Redesigning an antibody Fv against a bacterial monooxygenase

The starting design is an antibody Fv that sits against a patch of helix, loop and strand on a bacterial monooxygenase. All structures and changes in binding described here come from computation, not from experiment.

Target sequence: MSLHVVAELRAASGQEDRLRTTLEALIEPSLAEEGAISYQPFVDPNDPRHWVMVEEWTDNDALEAHFRTPHFQHAAKVLEDVLAEPLVVRRLTPA

Starting Fv: VH: EVQLVESGGGLVQPGGSLRLSCAASGFIVSDYSIHWVRQAPGKGLEWVAYIHRVLSLTSYADSVKGRFTISADTSKNTAYLQMNSLRAEDTAVYYCARIALGHRGALAYWGQGTLVTVSS VL: DIQMTQSPSSLSASVGDRVTITCRASQSIDDRLAWYQQKPGKAPKLLIYSATKLESGVPSRFSGSRSGTDFTLTISSLQPEDFATYYCQQSDDTPYTFGQGTKVEIK

Predicted starting complex, target first:
């Protein structure tokens, strides 16, 4: 059974472009990972600071491997600089 | 207000075990990287380990790898440091600490420390 | 591992003196450098983050600077409460190593 992930991110004021750039740079490398099924950013049309990543992975081990990749580790350092609130990651299964 | 309170220190013989606790208040422990830093009597600070529970990330200093295990329990809002195969050189005050967002990994919040003494 | 070489290991100074403490990283760490103050029996206190930025509530007599991999903490006019041990720490790559510390003592 695949793993669905919703990640919520909120940029600090003035950091919206850095957040956008960081999340967009993750798309192609993440989709090249073994076990990546889908990896797509969404932005709230009424709040450019609020982003949601909607992802699908073959299993939780694939997601954990994703967190250890160089491209994610680089992004995680930038996220600590630009987020107003902690990153939220929700692991979900289809109802 | 952000607070960290360590507990679980004490006197233990070489080869023994202890579990340290880092009770968090004012934030959810699993949302941030939580670090352990130790200081031997009269010595400097030594980074020991960190955990980011949500991201399932851990890392350890070479001096403790294989002997210490860091964990966190979100339901109790507490991080733990399980210390096994303790040696005299593990004698130290152990602090837990948390980053602040936007500080590029700097440790902005510290507990008061708990003393671990490893002695015959 | 990234080595942080801090100097001097100790210094003696009088109230009102300008004090400088240096820290050198063994490789590039960008600006991922913090300075901490520690008094006996107390936890470290963050003074400077991102090499140059003053933590909230820290007196403005403290400042940090960077030149490449060389980092400096400056106390512009030493006060009685500043007699303590100071540590740098890099946060670029694990293990997140500290410098050896600098003890600032009363002359």
């Amino acid at each position: 059974m695949s793993l669905h992930v919703v990640a919520e991110l909120r940029a600090a004021s003035g950091q919206e472009d850095r957040l956008r750039t960081t999340l967009e740079a993750l798309i192609e490398p993440s989709l090249a990972e073994e076990g990546a099924i889908s990896y797509q950013p969404f932005v709230d049309p009424n709040d450019p600071r609020h982003w949601v990543m909607v992802e699908e992975w073959t299993d939780n081990d694939a997601l954990e491997a994703h967190f250890r990749t160089p491209h994610f580790q680089h992004a995680a350092k930038v996220l600590e600089d630009v987020l107003a609130e902690p990153l939220v990651v929700r692991r979900l299964t289809p109802a | 207000e952000v607070q960290l309170v360590e507990s679980g220190g004490g006197l233990v013989q070489p080869g023994g075990s202890l579990r340290l606790s880092c009770a968090a208040s004012g934030f959810i422990v699993s949302d941030y990287s939580i670090h352990w830093v130790r200081q031997a009597p009269g010595k400097g600070l030594e980074w020991v380990a960190y955990i980011h529970r949500v991201l399932s990330l851990t890392s350890y200093a070479d001096s403790v790898k294989g002997r210490f295990t860091i964990s966190a329990d979100t339901s109790k809002n507490t991080a733990y440091l399980q210390m096994n195969s303790l040696r005299a050189e593990d004698t130290a005050v152990y602090y837990c600490a948390r980053i602040a967002l936007g500080h590029r990994g700097a440790l902005a919040y510290w507990g008061q420390g708990t003393l671990v003494t490893v002695s015959s | 591992d990234i080595q942080m070489t801090q100097s001097p290991s100790s210094l003696s100074a009088s109230v009102g003196d300008r004090v400088t403490i240096t820290c050198r990283a063994s490789q590039s760490i960008d600006d991922r450098l913090a300075w901490y103050q520690q008094k006996p029996g107390k936890a470290p206190k963050l003074l400077i983050y991102s090499a140059t930025k003053l933590e909230s509530g820290v007196p403005s007599r403290f400042s940090g600077s960077r030149s490449g991999t060389d980092f400096t903490l400056t106390i512009s006019s030493l006060q009685p409460e500043d007699f303590a041990t100071y540590y740098c720490q890099q946060s670029d790559d694990t293990p997140y190593t500290f410098g050896q510390g600098t003890k600032v003592e009363i002359k």

Numbering is sequential along each chain. Binder residues are marked VH or VL, and unmarked residues belong to the target.

In CDR-H1, VH Asp31 and VH Tyr32 rest on Pro86. In CDR-H2, VH Val54, VH Leu55 and VH Leu57 cover a hydrophobic surface formed by Phe67, Phe72 and Val89. CDR-H3 reaches Glu80 and Asp81, while VL Arg32 and VL Asp92 meet Lys77.

1. VH Ser33→Ala is predicted to be neutral. The serine only grazes Glu80, and alanine makes no lasting contact, so the hydroxyl appears to contribute little in this pose. The starting design is kept.

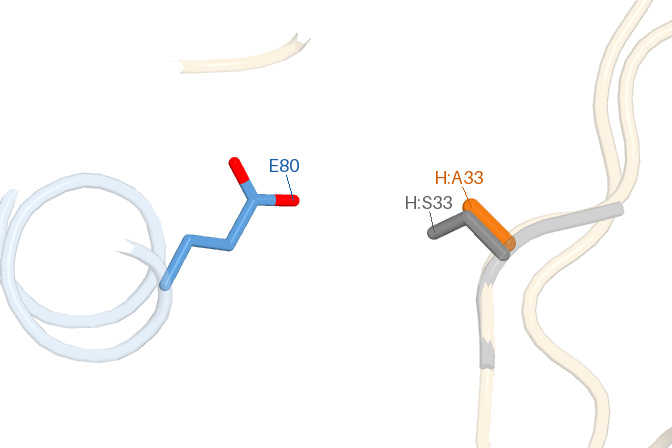
VH Ser33→Ala near Glu80, with the old side chain in gray, the new one in orange and the target's residues in blue. Dashes in these pictures mark polar contacts in a single prediction; a bond that most other predictions lack is treated as absent in the text.

2. VH Tyr32→His scores below the starting design. Both rings lie against Pro86, and VH Ile99 gains a contact with Glu80. The smaller, more polar imidazole may be a poorer partner for the nonpolar proline ring. Tyrosine stays.

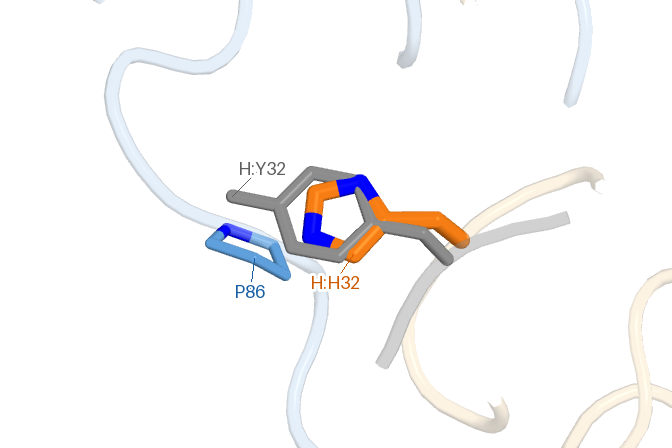
VH Tyr32→His beside Pro86.

3. VH Gly105→Phe gives a large predicted loss and is dropped. Glycine has no stable contact with the target, whereas phenylalanine presses against Glu80. A bulky nonpolar ring may deprive that carboxylate of water, or the loop may need the flexibility of glycine.

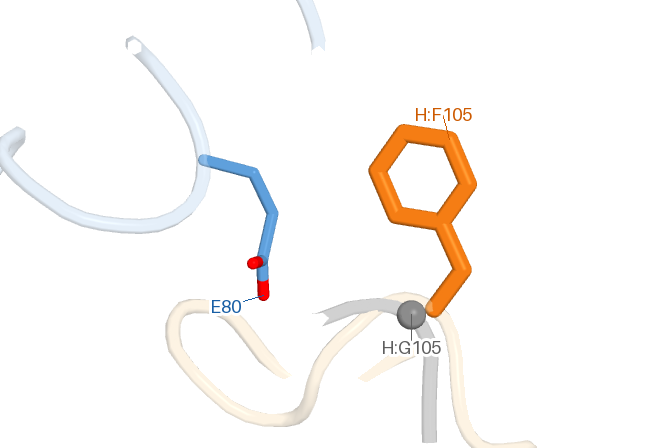
VH Gly105→Phe beside Glu80.

4. VH Arg104→Tyr is predicted to be beneficial. Arginine forms a salt bridge with Asp81; tyrosine gives this up but still lies against Asp81 and adds a hydrogen bond to Arg18. The new bond may outweigh the ion pair, since salt bridges exposed to water are often worth little. The replacement is carried forward.

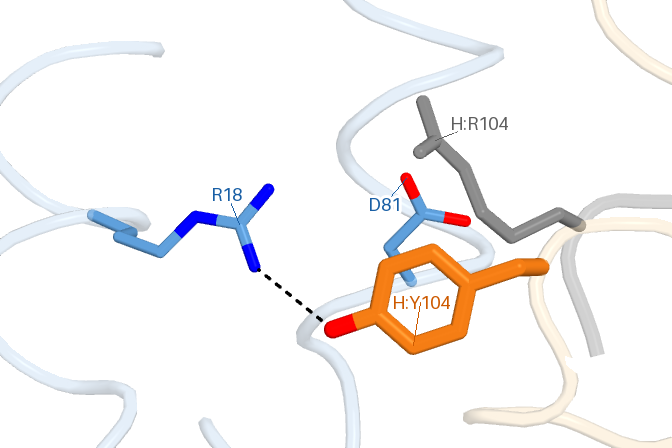
VH Arg104→Tyr with Arg18 and Asp81.

5. With VH Leu57→Tyr, the Fv is expected to be a weaker binder than the best design so far. Leucine contacts Phe67, while tyrosine lies against Gln73 instead. Trading a hydrophobic partner for a polar one probably accounts for the loss, and leucine is retained.

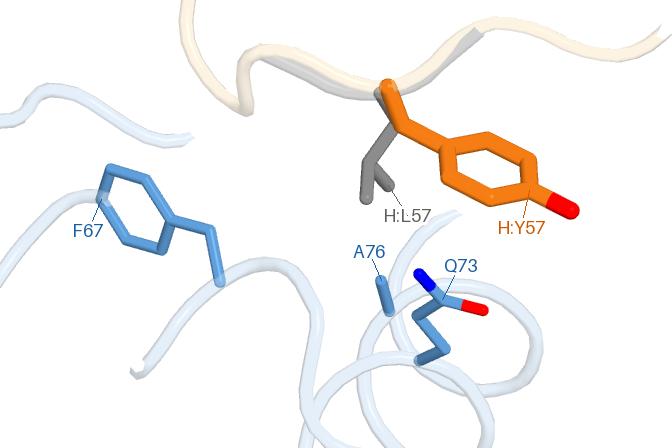
VH Leu57→Tyr with Phe67, Gln73 and Ala76.

6. VH His52→Arg brings a predicted gain. Histidine scarcely reaches Glu80, but the longer, positively charged arginine forms a salt bridge with it and lies along Lys77. The pose shifts as well: VH Arg53 settles against Glu80 and hydrogen-bonds to the backbone of Glu80 and Leu83. In exchange, VH Tyr32 leaves Pro86, VH Val54 leaves Val89 and VH Leu101 leaves Glu80. The new polar network seems to be worth more than the lost packing, and this becomes the best design so far.

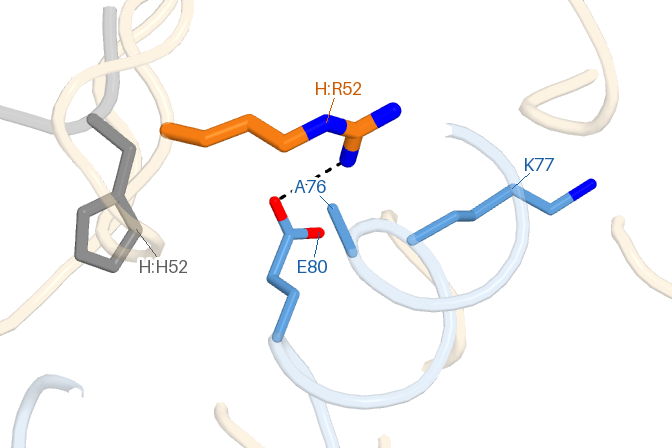
VH His52→Arg with Ala76, Lys77 and Glu80, the old binder laid onto the new pose.

7. VL Asp92→Phe is predicted to be strongly deleterious and is discarded. The backbone hydrogen bond to Lys77 survives, but an uncharged ring cannot keep the salt bridge. VL Arg32 also loses its packing against Lys77 and its salt bridge with Asp81. The loss of these charge pairs is a likely cause.

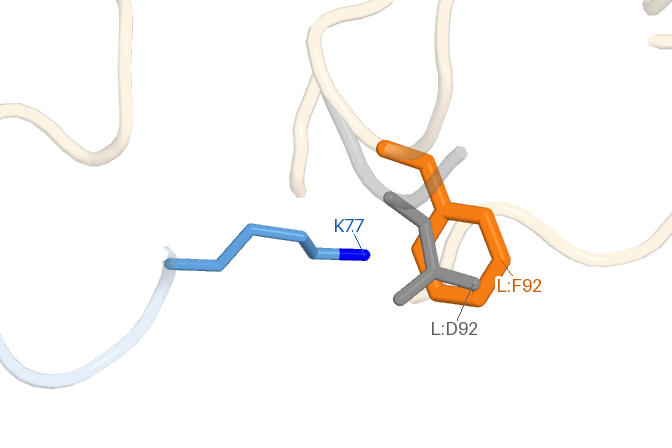
VL Asp92→Phe beside Lys77.

8. VH Tyr104→Lys scores above the best design so far. In the current pose, tyrosine rests against Arg18 and makes a backbone hydrogen bond to Asp81; lysine keeps only the hydrogen bond. The contacts do not explain the gain, although a positive charge may suit the acidic neighborhood of Glu80 and Asp81. Lysine is carried forward alongside VH Arg52.

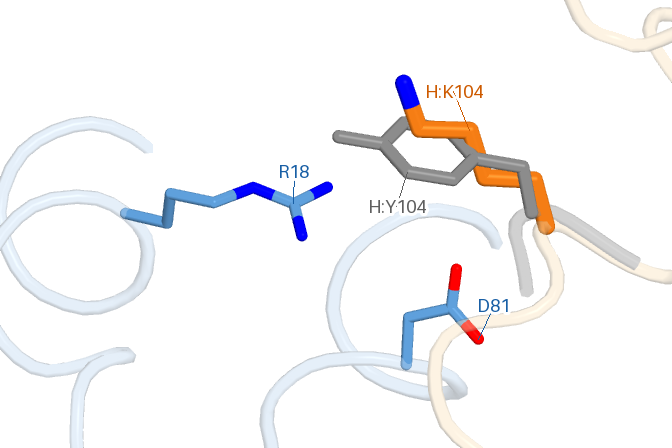
VH Tyr104→Lys with Arg18 and Asp81.

9. VH Tyr50→Lys produces a predicted loss, so tyrosine remains. The ring only brushes Gln73, and lysine finds no steady partner. So small a change in contact explains little; perhaps the tyrosine helps support the neighboring binding loops.

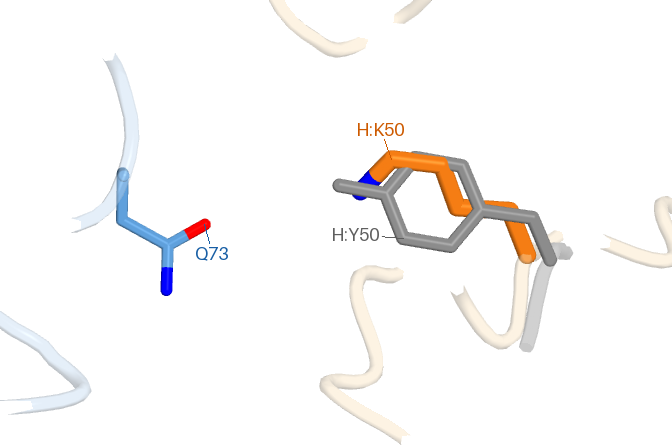
VH Tyr50→Lys near Gln73.

10. VH Leu57→Met is predicted to be tolerated, with no clear gain. Leucine now touches Phe72, and methionine reaches both Phe72 and Ala76, preserving the hydrophobic character of the site. VH Gly102 and VH His103 gain backbone hydrogen bonds with Asp81, but VH Lys104 comes close to the similarly charged Arg18. These effects may cancel, and leucine is kept.

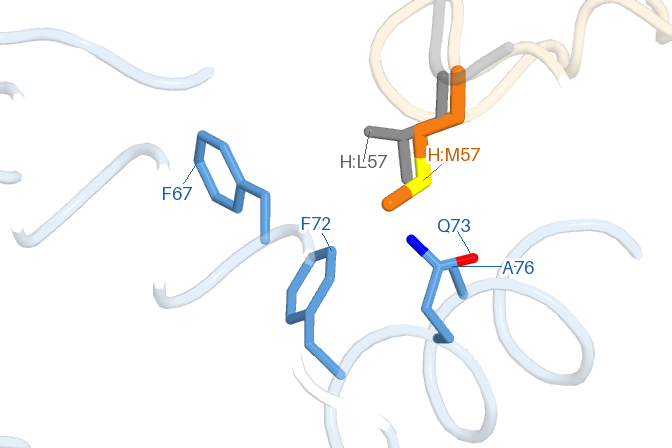
VH Leu57→Met with Phe67, Phe72, Gln73 and Ala76.

11. VH Asp31→Met scores far below the best design so far and is not adopted. Either side chain contacts Pro86, but the pose shifts. VH Tyr32 returns to Pro86, and VH Arg52 leaves Lys77 to lie against Glu80 and hydrogen-bond to the backbone of Ala76. VH Arg53 loses its packing against Glu80 and its hydrogen bond to that residue's backbone. The cost plausibly comes from this rearrangement.

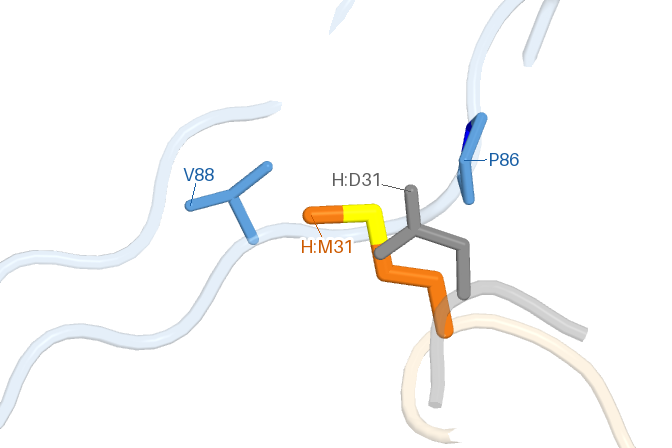
VH Asp31→Met with Pro86 and Val88, the old binder laid onto the new pose.

12. VL Asp92→Pro is predicted to be severely damaging. As in round 7, the backbone hydrogen bond to Lys77 persists while the salt bridge disappears. A new backbone hydrogen bond from VH His103 to Asp81 does not make up for it. Two very different uncharged residues have now fared alike, which points to a need for negative charge. Aspartate stays.

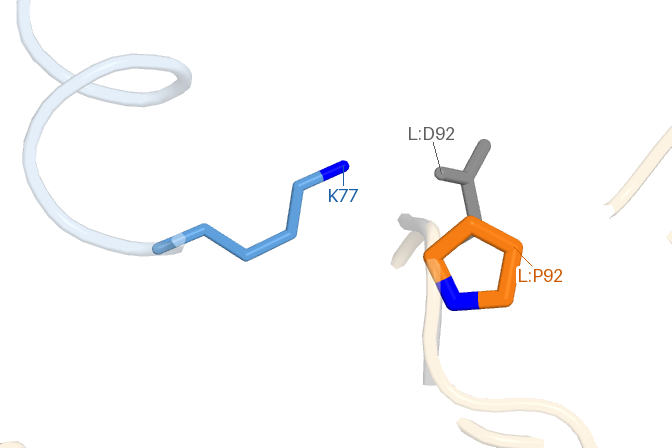
VL Asp92→Pro beside Lys77.

13. VH Lys104→Pro is expected to give a much weaker binder, and lysine is retained. Proline touches Asp81 but loses the backbone hydrogen bond to it. VH Gly102 also loses its bond to Asp81, and VH Leu57 parts from Phe72. Proline has no amide hydrogen to donate and restricts the backbone, both of which could disturb the fit of CDR-H3.

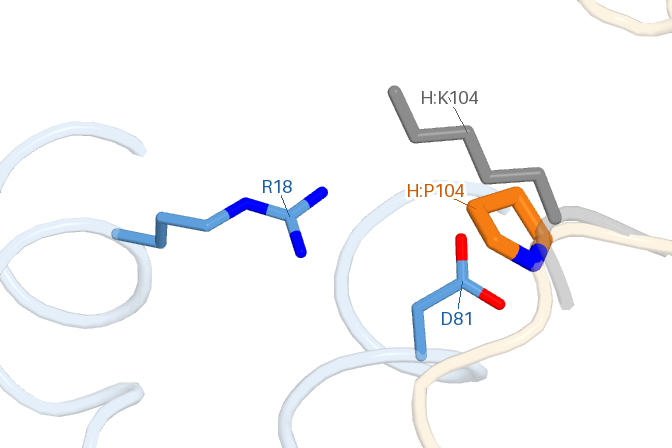
VH Lys104→Pro with Arg18 and Asp81.

14. VH Ser33→Arg leads to a large predicted loss. Serine by now hydrogen-bonds to Glu80, and arginine replaces that bond with packing and a salt bridge. However, VH Arg52 loses its contact with Lys77, and VH Arg53 loses its hydrogen bonds to the backbone of Glu80 and Leu83. A third arginine around one glutamate probably crowds the existing network. Serine is kept.

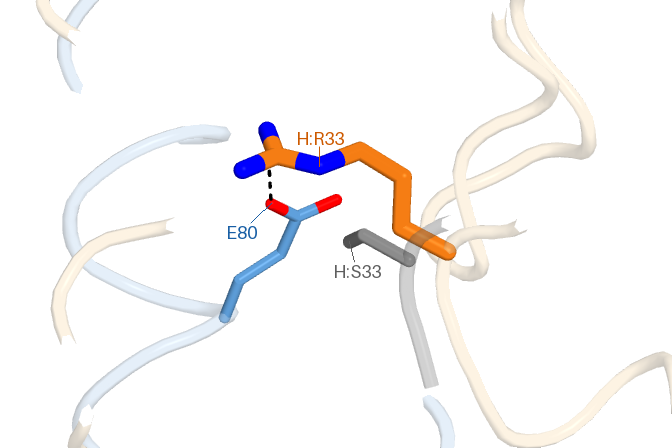
VH Ser33→Arg beside Glu80.

15. VL Asp92→Glu scores about level with the best design so far. Glutamate preserves both the backbone hydrogen bond and the salt bridge to Lys77, suggesting that charge matters more here than side-chain length. Aspartate remains in place.

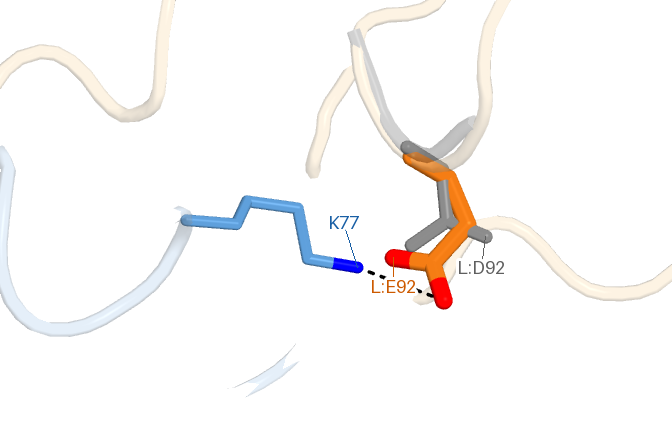
VL Asp92→Glu beside Lys77.

The best design overall is the one from round 8. It carries VH His52→Arg and VH Arg104→Lys, the latter reached by way of tyrosine. It scores far above the starting design, and its interface is predicted with confidence.

Final Fv: VH: EVQLVESGGGLVQPGGSLRLSCAASGFIVSDYSIHWVRQAPGKGLEWVAYIRRVLSLTSYADSVKGRFTISADTSKNTAYLQMNSLRAEDTAVYYCARIALGHKGALAYWGQGTLVTVSS VL: DIQMTQSPSSLSASVGDRVTITCRASQSIDDRLAWYQQKPGKAPKLLIYSATKLESGVPSRFSGSRSGTDFTLTISSLQPEDFATYYCQQSDDTPYTFGQGTKVEIK

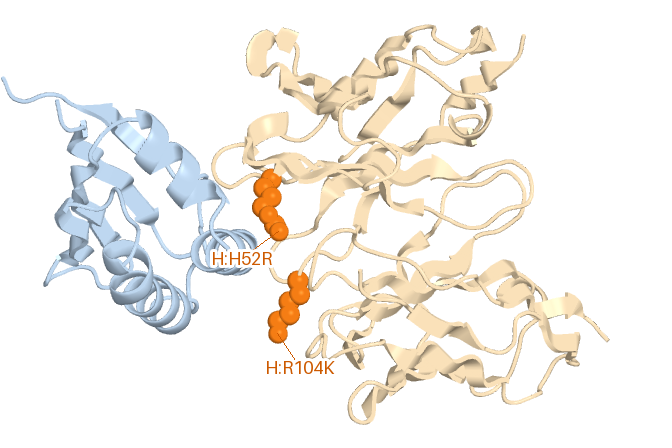
The whole final complex, with the target in pale blue, the binder in pale orange and the side chains that differ from the start as orange spheres.

Against this target, the predictions favor a polar network centered on Lys77, Glu80 and Asp81. VH Arg52 supplies a long, positive side chain for Glu80, VH Arg53 holds the nearby target backbone, and the small VH Ser33 adds a hydrogen bond. Lys77 is best met by an acidic residue at VL 92, either aspartate or glutamate. Asp81 takes backbone hydrogen bonds from VH Gly102 and from VH 104, where lysine is favored.

Beside this network, the modelled interface uses the aliphatic VH Val54, VH Leu55 and VH Leu57 to cover the surface around Phe67, Phe72 and Leu79, with methionine an acceptable alternative at VH 57. The predictions also favor keeping VH Asp31 against Pro86 and the tyrosines at VH 32 and VH 50. They disfavor arginine at VH 33, aromatic bulk at VH 57 or VH 105, proline at VH 104 and removal of the charge at VL 92.